Q: The target is a YtkA-like domain-containing protein: MHLNHYPLTIISYLFYSVIVPTIHAEESPDIVVETASGWTIHIDSEVSPLRINQIHSWRIEIRDSNSALVPNALLEVEGGMPDHNHGLPTQPRVTAEIAPGTYLLQGVRFHMPGRWRMQFIISTKDQEEIGIASFEL

The starting nanobody, numbered sequentially like the target, is: EVQLVESGGGLVQAGGSLRLFCAASGFTVPGEDMAWLRQAPGKRREWVALITFDDKTYYAKSVKDRFTISRDNAKNTVSLQMNSLKPEDTAIYFCAKLNWEDGRGAWSWGQGTQVTVSS

A model of the two together, with the target as the first chain:
Amino acid sequence: MHLNHYPLTIISYLFYSVIVPTIHAEESPDIVVETASGWTIHIDSEVSPLRINQIHSWRIEIRDSNSALVPNALLEVEGGMPDHNHGLPTQPRVTAEIAPGTYLLQGVRFHMPGRWRMQFIISTKDQEEIGIASFEL
Amino acid sequence: EVQLVESGGGLVQAGGSLRLFCAASGFTVPGEDMAWLRQAPGKRREWVALITFDDKTYYAKSVKDRFTISRDNAKNTVSLQMNSLKPEDTAIYFCAKLNWEDGRGAWSWGQGTQVTVSS
């Protein structure tokens, strides 16, 4: 197998494909929360970017410390604003596990600008985990 | 700089009680999310108790109704009252604080205090 410029040309093409992210559709960054024991909570919001007073849903994927999906969990979610000492104006609820390890949280609304904190309590038959997401609106 | 120093660990008989303390410096405990974690030999670190920024408390099933987390704002401390202790509660106990970095929460913890429950 010759290491000639032919393979380099292919690599350059792929490199150009990676580099040309200068044309982006605007999208919110994913929110990823790690628990103290190394689980991850990956949040994909129905609305991007997050906006004040839009009732919406989150898709929440939960993986353990080995990156395995965590199905059949009880997921409890609460939120609030630390700087204003109050909670969410709604009671968002997990209404379904829409795929193994992926949960639909409905009824999310943020009613004012500022720093928000969302708390996730994950219970399985063997383990309990706590995650906290922080963001600014 | 943020520092967490745990104390109050020791050897206790099964069925006994201990109270752990976490002295915090570099931040004020009111308005923060604070937790107790524990790690037994050969096991993964596990969550034990949480007190949220708004003073709600949550407990792992294995300790619910036996352990109580609280904070003392005047002393800038968090404590864990542990009652009805069992040998399986033997672990190093860590006090933890949630920190913000670039929109992500990350926990930090102290060096821990050993709790040993003998049968």

All structures and binding effects here are predictions, with no binder made or measured.

What happens on mutating the binder's aspartate 33 to isoleucine, in CDR1?

A: The mutation is predicted to be neutral, so it is not kept. Asp33 forms a salt bridge with target Arg117 and rests against target Ile132. Isoleucine retains only the Ile132 contact, where better hydrophobic packing may offset the lost charge pair.

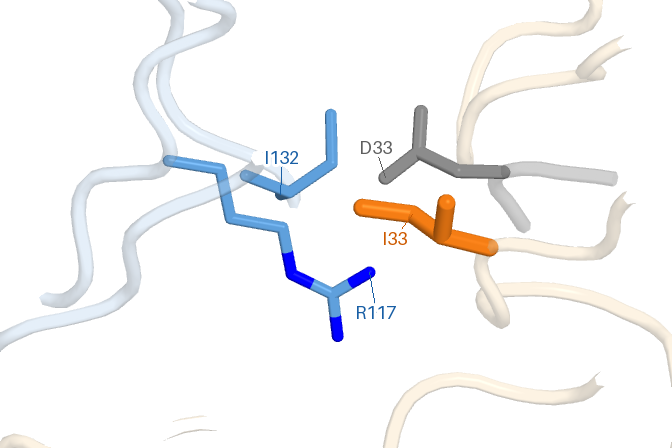
Aspartate 33 to isoleucine, with the old side chain gray, the new one orange, and target Arg117 and Ile132 blue. Throughout, dashed lines are the polar contacts of just the one model drawn; a bond that most other predictions lack is treated as absent in the text.

Q: What about aspartate 33 to methionine, with tyrosine 59 to lysine in CDR2?

A: This candidate is far inferior by the score and has no reliable pose. It gives up the charge facing target Arg117, while binder Tyr59 only grazed target Glu128, but the two effects cannot be separated.

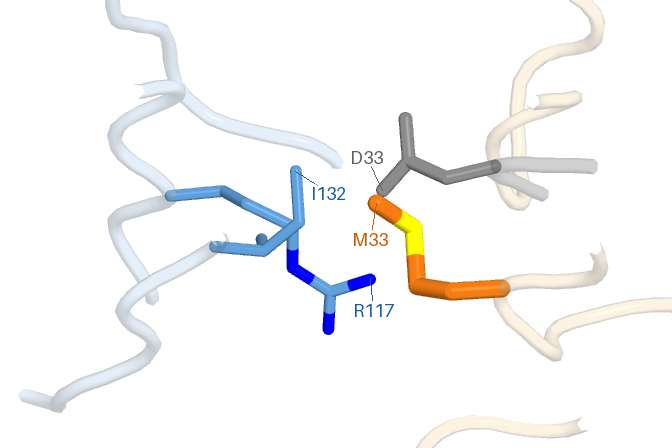
Aspartate 33 to methionine, beside target Arg117 and Ile132.

Q: And tyrosine 59 to histidine alone?

A: Predicted binding hardly changes. Histidine, like tyrosine, only brushes target Glu128, so little seems to depend on this swap.

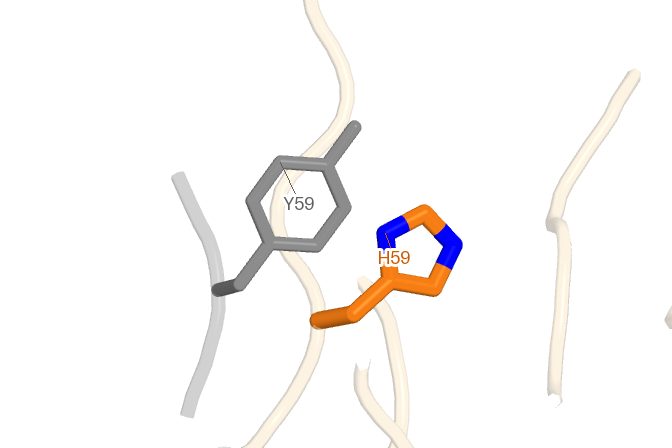
Tyrosine 59 to histidine, with no target residue near enough to draw.

Q: How does lysine 56 to arginine, in CDR2, fare?

A: It is level by the score. Lysine's salt bridge to target Glu78 disappears and arginine finds no lasting partner, suggesting that this bridge contributes little.

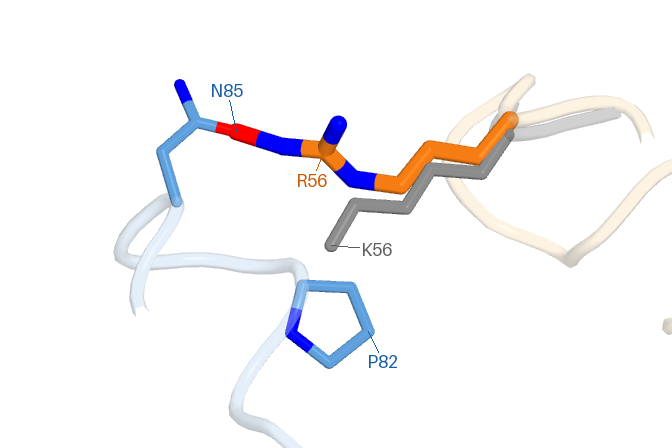
Lysine 56 to arginine near target Pro82 and Asn85, with the old binder overlaid on the new pose.

Q: What of aspartate 33 to asparagine, with glycine 105 to serine in CDR3?

A: The pair is predicted to be strongly deleterious. Asparagine removes the charge that paired with target Arg117, and serine adds a side chain where glycine skimmed target Glu34 and Ile132. No dependable pose emerges, and neither mutation can be singled out.

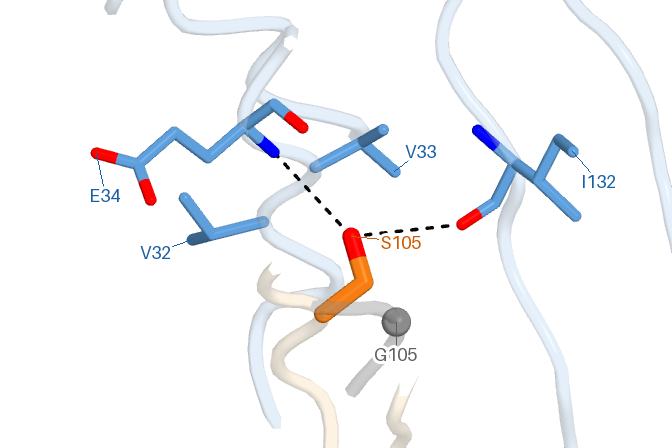
Glycine 105 to serine, among target Val32, Val33, Glu34 and Ile132.

Q: And arginine 104 to lysine, in CDR3?

A: The prediction is neutral. Both side chains are long and positive, and both make only glancing contact with target Val32.

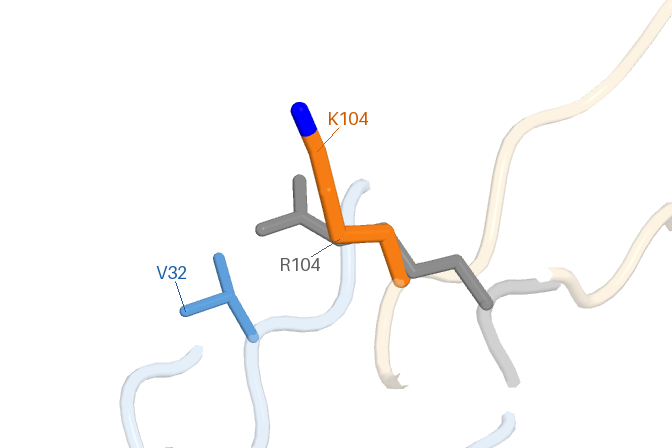
Arginine 104 to lysine, beside target Val32.

Q: What follows from aspartate 33 to tryptophan, with tyrosine 58 to methionine in CDR2?

A: This candidate is predicted to bind far more weakly, and its placement is uncertain. Tryptophan cannot form the salt bridge to target Arg117, and methionine lacks the hydroxyl with which Tyr58 hydrogen-bonded to target Glu78. Either change could contribute.

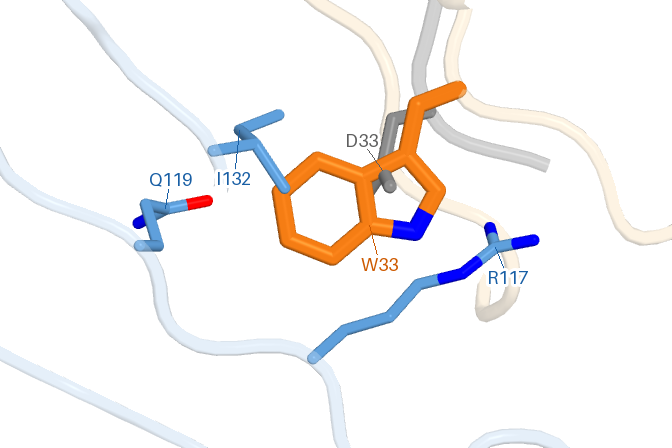
Aspartate 33 to tryptophan, near target Arg117, Gln119 and Ile132.

Q: How about aspartate 33 to arginine, with tyrosine 58 to serine?

A: By the score it is far inferior, again without a trustworthy pose. Arginine may repel target Arg117, and serine is probably too short to replace the tyrosine ring against target Ile121.

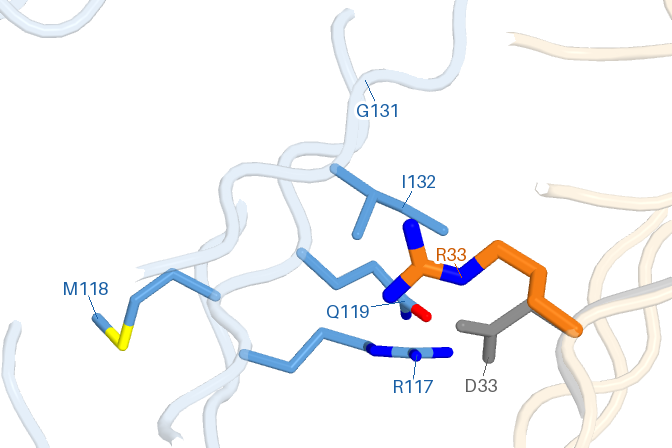
Aspartate 33 to arginine, overlaid on the earlier pose near target Arg117, Gln119 and Ile132.

Q: And aspartate 33 to leucine by itself?

A: Much weaker binding is predicted, so the starting sequence remains the working design. Losing the bridge to target Arg117 cannot be the whole reason, since isoleucine loses it harmlessly. Leucine's different branching may fit poorly, but there is no reliable pose to show this.

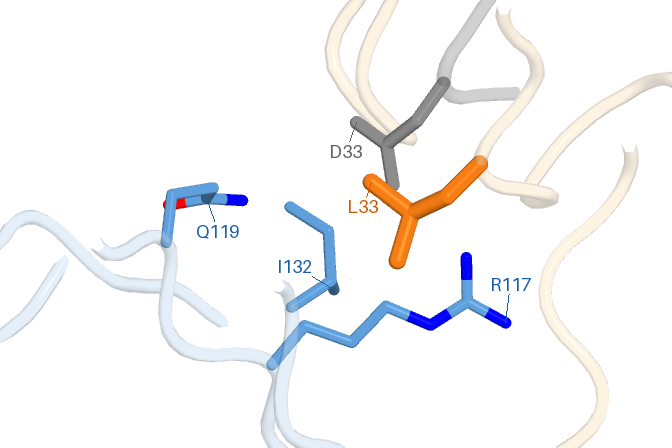
Aspartate 33 to leucine, near target Arg117, Gln119 and Ile132.

Q: What about phenylalanine 53 to tyrosine with tyrosine 58 to arginine, both in CDR2?

A: This candidate is predicted to bind more tightly and becomes the working design. Tyr53 keeps the ring's contacts with target Pro82 and Arg117. Arg58 gives up the hydrogen bond to target Glu78 but lies against target Ile130 as well as Ile121. Elsewhere, binder Arg104 gains a salt bridge to target Glu34. The credit belongs to the two mutations together.

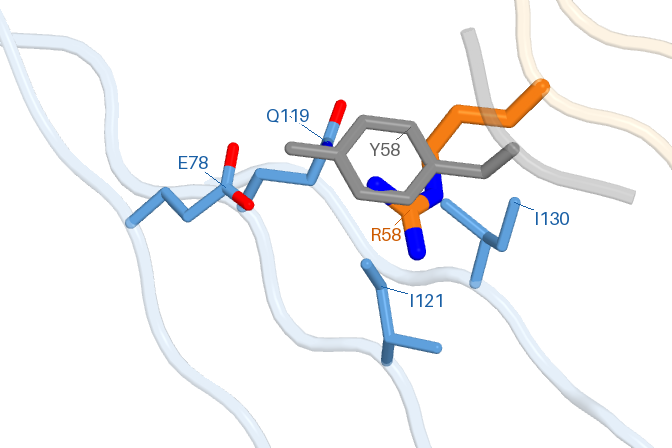
Tyrosine 58 to arginine, among target Glu78, Gln119, Ile121 and Ile130.

Q: From there, what does arginine 58 to tryptophan do?

A: It is predicted to be deleterious, so Arg58 stays. The ring keeps target Ile121 and meets Glu78 and Gln119, but leaves Ile130. A flexible, positive side chain may better suit this hydrophobic patch with its acidic neighbor.

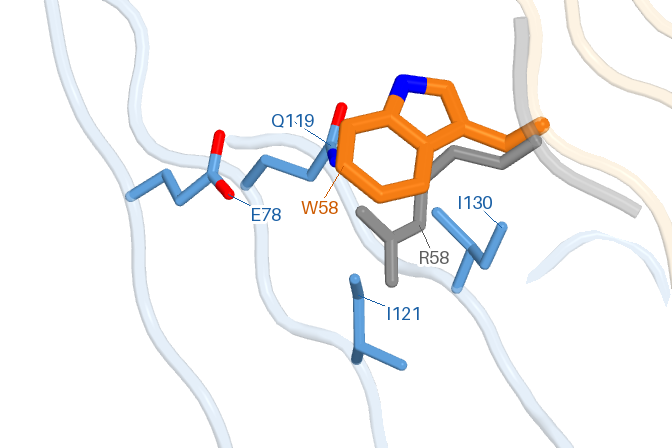
Arginine 58 to tryptophan, among target Glu78, Gln119, Ile121 and Ile130.

Q: And arginine 104 to isoleucine with tryptophan 107 to aspartate, in CDR3?

A: The result is inferior by the score. Ile104 touches target Ala36, replacing arginine's contact with Val32 and bridge to Glu34. Asp107 finds no stable partner where tryptophan covered target Thr35 and Ala36. The binder shifts, and its Gly103 loses a backbone hydrogen bond to target Val32, suggesting a loosened loop.

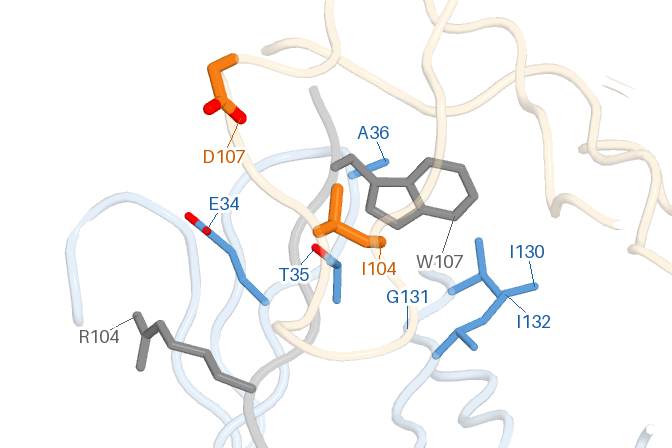
Arginine 104 to isoleucine and tryptophan 107 to aspartate near target Glu34, Thr35 and Ala36, with the old binder overlaid on the new pose.

Q: How does threonine 52 to aspartate, in CDR2, compare?

A: It is predicted to be neutral and is not kept. Threonine rests against target Arg117, whereas aspartate, despite its complementary charge, scarcely reaches it.

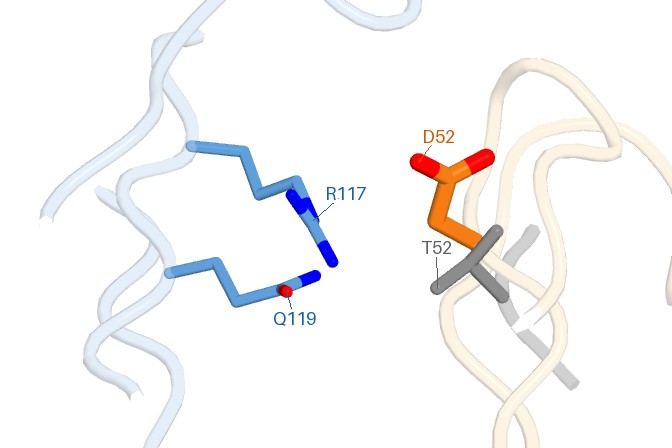
Threonine 52 to aspartate, beside target Arg117 and Gln119.

Q: What about glycine 105 to serine on its own?

A: Far tighter binding is predicted, and serine joins the working design. The backbone hydrogen bonds to target Val32 and Glu34 persist, while serine adds packing against target Val33 and a hydrogen bond to the backbone of Ile132. It thus appears to tie CDR3 to two target strands. This casts suspicion on Asn33 in the earlier pairing, though the surrounding sequence differed.

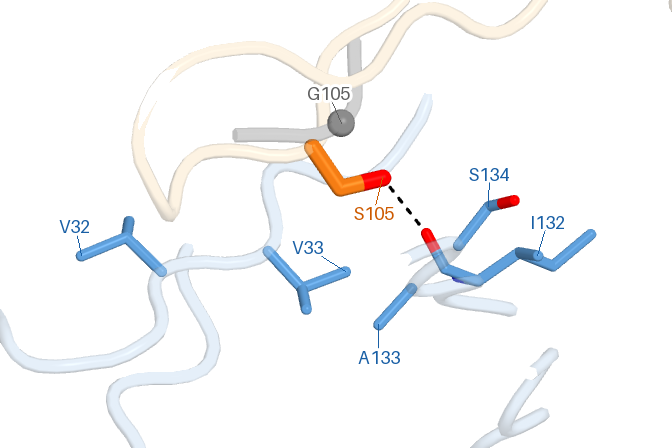
Glycine 105 to serine, among target Val32, Val33, Ile132 and Ser134.

Q: And serine 105 to tyrosine?

A: That candidate is predicted to bind more weakly, so serine stays. Tyrosine keeps the backbone pairing and reaches further, to target Ile31, Ala133 and Ser134. However, the hydrogen bond to target Ile132 goes, and binder Trp100 loses its packing against target Ser134 and Phe135. The large ring may crowd its own loop.

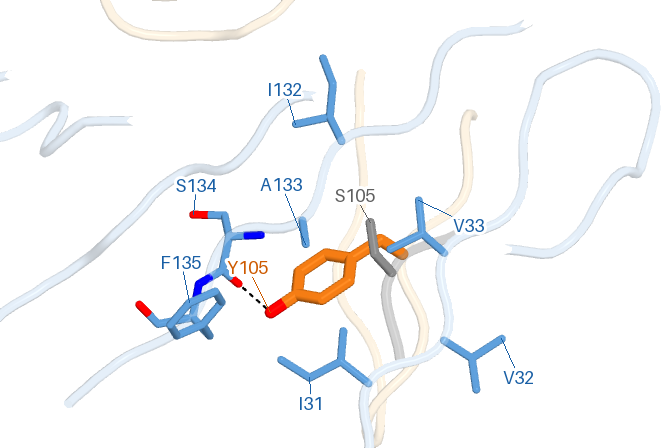
Serine 105 to tyrosine, among target Ile31, Val33, Ile132 and Ser134.

Q: What does tryptophan 100 to leucine do, in CDR3?

A: It is predicted to be beneficial and is carried forward. Leucine keeps target Ala133 and Ser134 and adds Ile132, while giving up Ile31, Phe135 and a hydrogen bond to the Ser134 backbone. The pose shifts, with binder Asp102 meeting target Phe135 and binder Arg44 pairing with target Asp64. The smaller side chain may let the loop settle better.

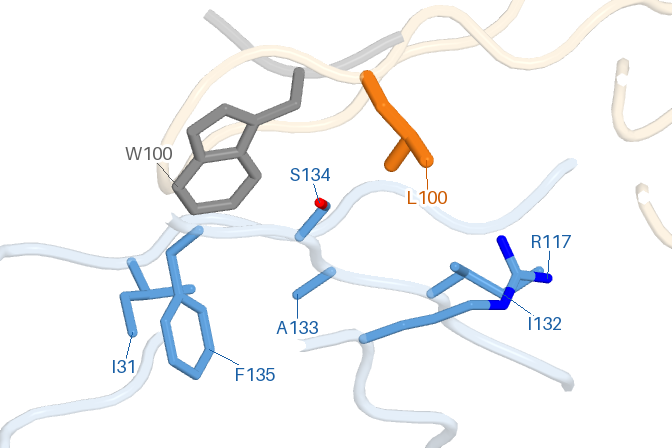
Tryptophan 100 to leucine, near target Ile31, Ile132, Ala133, Ser134 and Phe135.

Q: How about leucine 50 to tyrosine in CDR2, with glycine 103 to isoleucine in CDR3?

A: This pair is far inferior by the score. Tyr50 keeps target Ile130 and adds Ile132 and a hydrogen bond to Arg117. Ile103 retains its backbone bonds and adds target Pro29 and Ile31. Meanwhile, binder Leu100 leaves target Ala133, and binder Arg104 leaves target Val32. Strain from the added bulk is possible, but the contacts do not explain so large a drop.

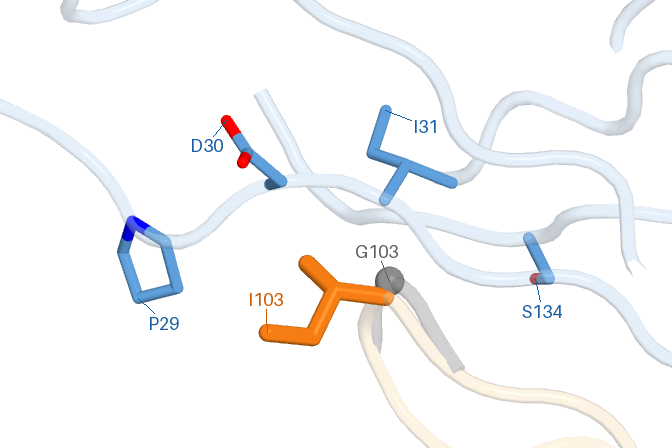
Glycine 103 to isoleucine, near target Pro29, Asp30, Ile31 and Ser134.

Q: Which candidate is best overall?

A: The one carrying Tyr53, Arg58, Leu100 and Ser105, which is predicted to bind far more tightly than the start: EVQLVESGGGLVQAGGSLRLFCAASGFTVPGEDMAWLRQAPGKRREWVALITYDDKTRYAKSVKDRFTISRDNAKNTVSLQMNSLKPEDTAIYFCAKLNLEDGRSAWSWGQGTQVTVSS

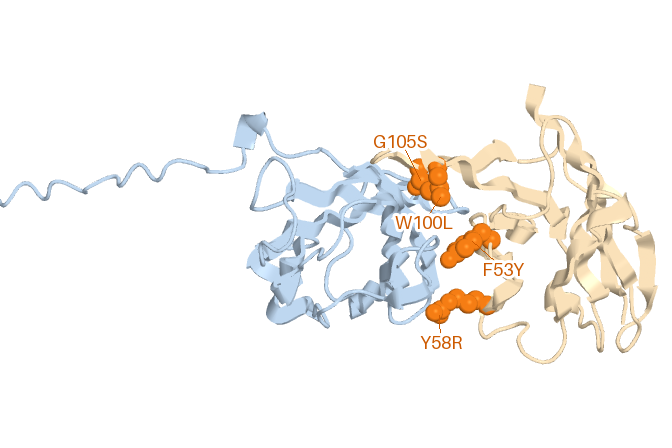
The final complex, with the target pale blue, the binder pale orange and the changed side chains as orange spheres.

Q: What does this target want from a binder?

A: The predictions favor a CDR3 that pairs with the target's strands, with binder Gly103 and Ser105 bonding to the backbone of target Val32, Glu34 and Ser134. Position 105 does best with a small hydrogen-bonding side chain, and position 100 prefers leucine to tryptophan against target Ile132 to Ser134. Binder Trp107 supplies a broad ring over target Thr35 and Ala36.

Outside CDR3, they favor an aromatic at 53 against target Pro82 and Arg117, and arginine at 58, which in the final model spans target Ile121 and Ile130 and pairs with Glu78. Binder Asp33 complements target Arg117, and isoleucine is its only tolerated replacement among these candidates.

They disfavor leucine at 33, tryptophan at 58, tyrosine at 105, added bulk at 50 and 103 together, and Ile104 combined with Asp107. Touching more of the target does not by itself improve predicted binding.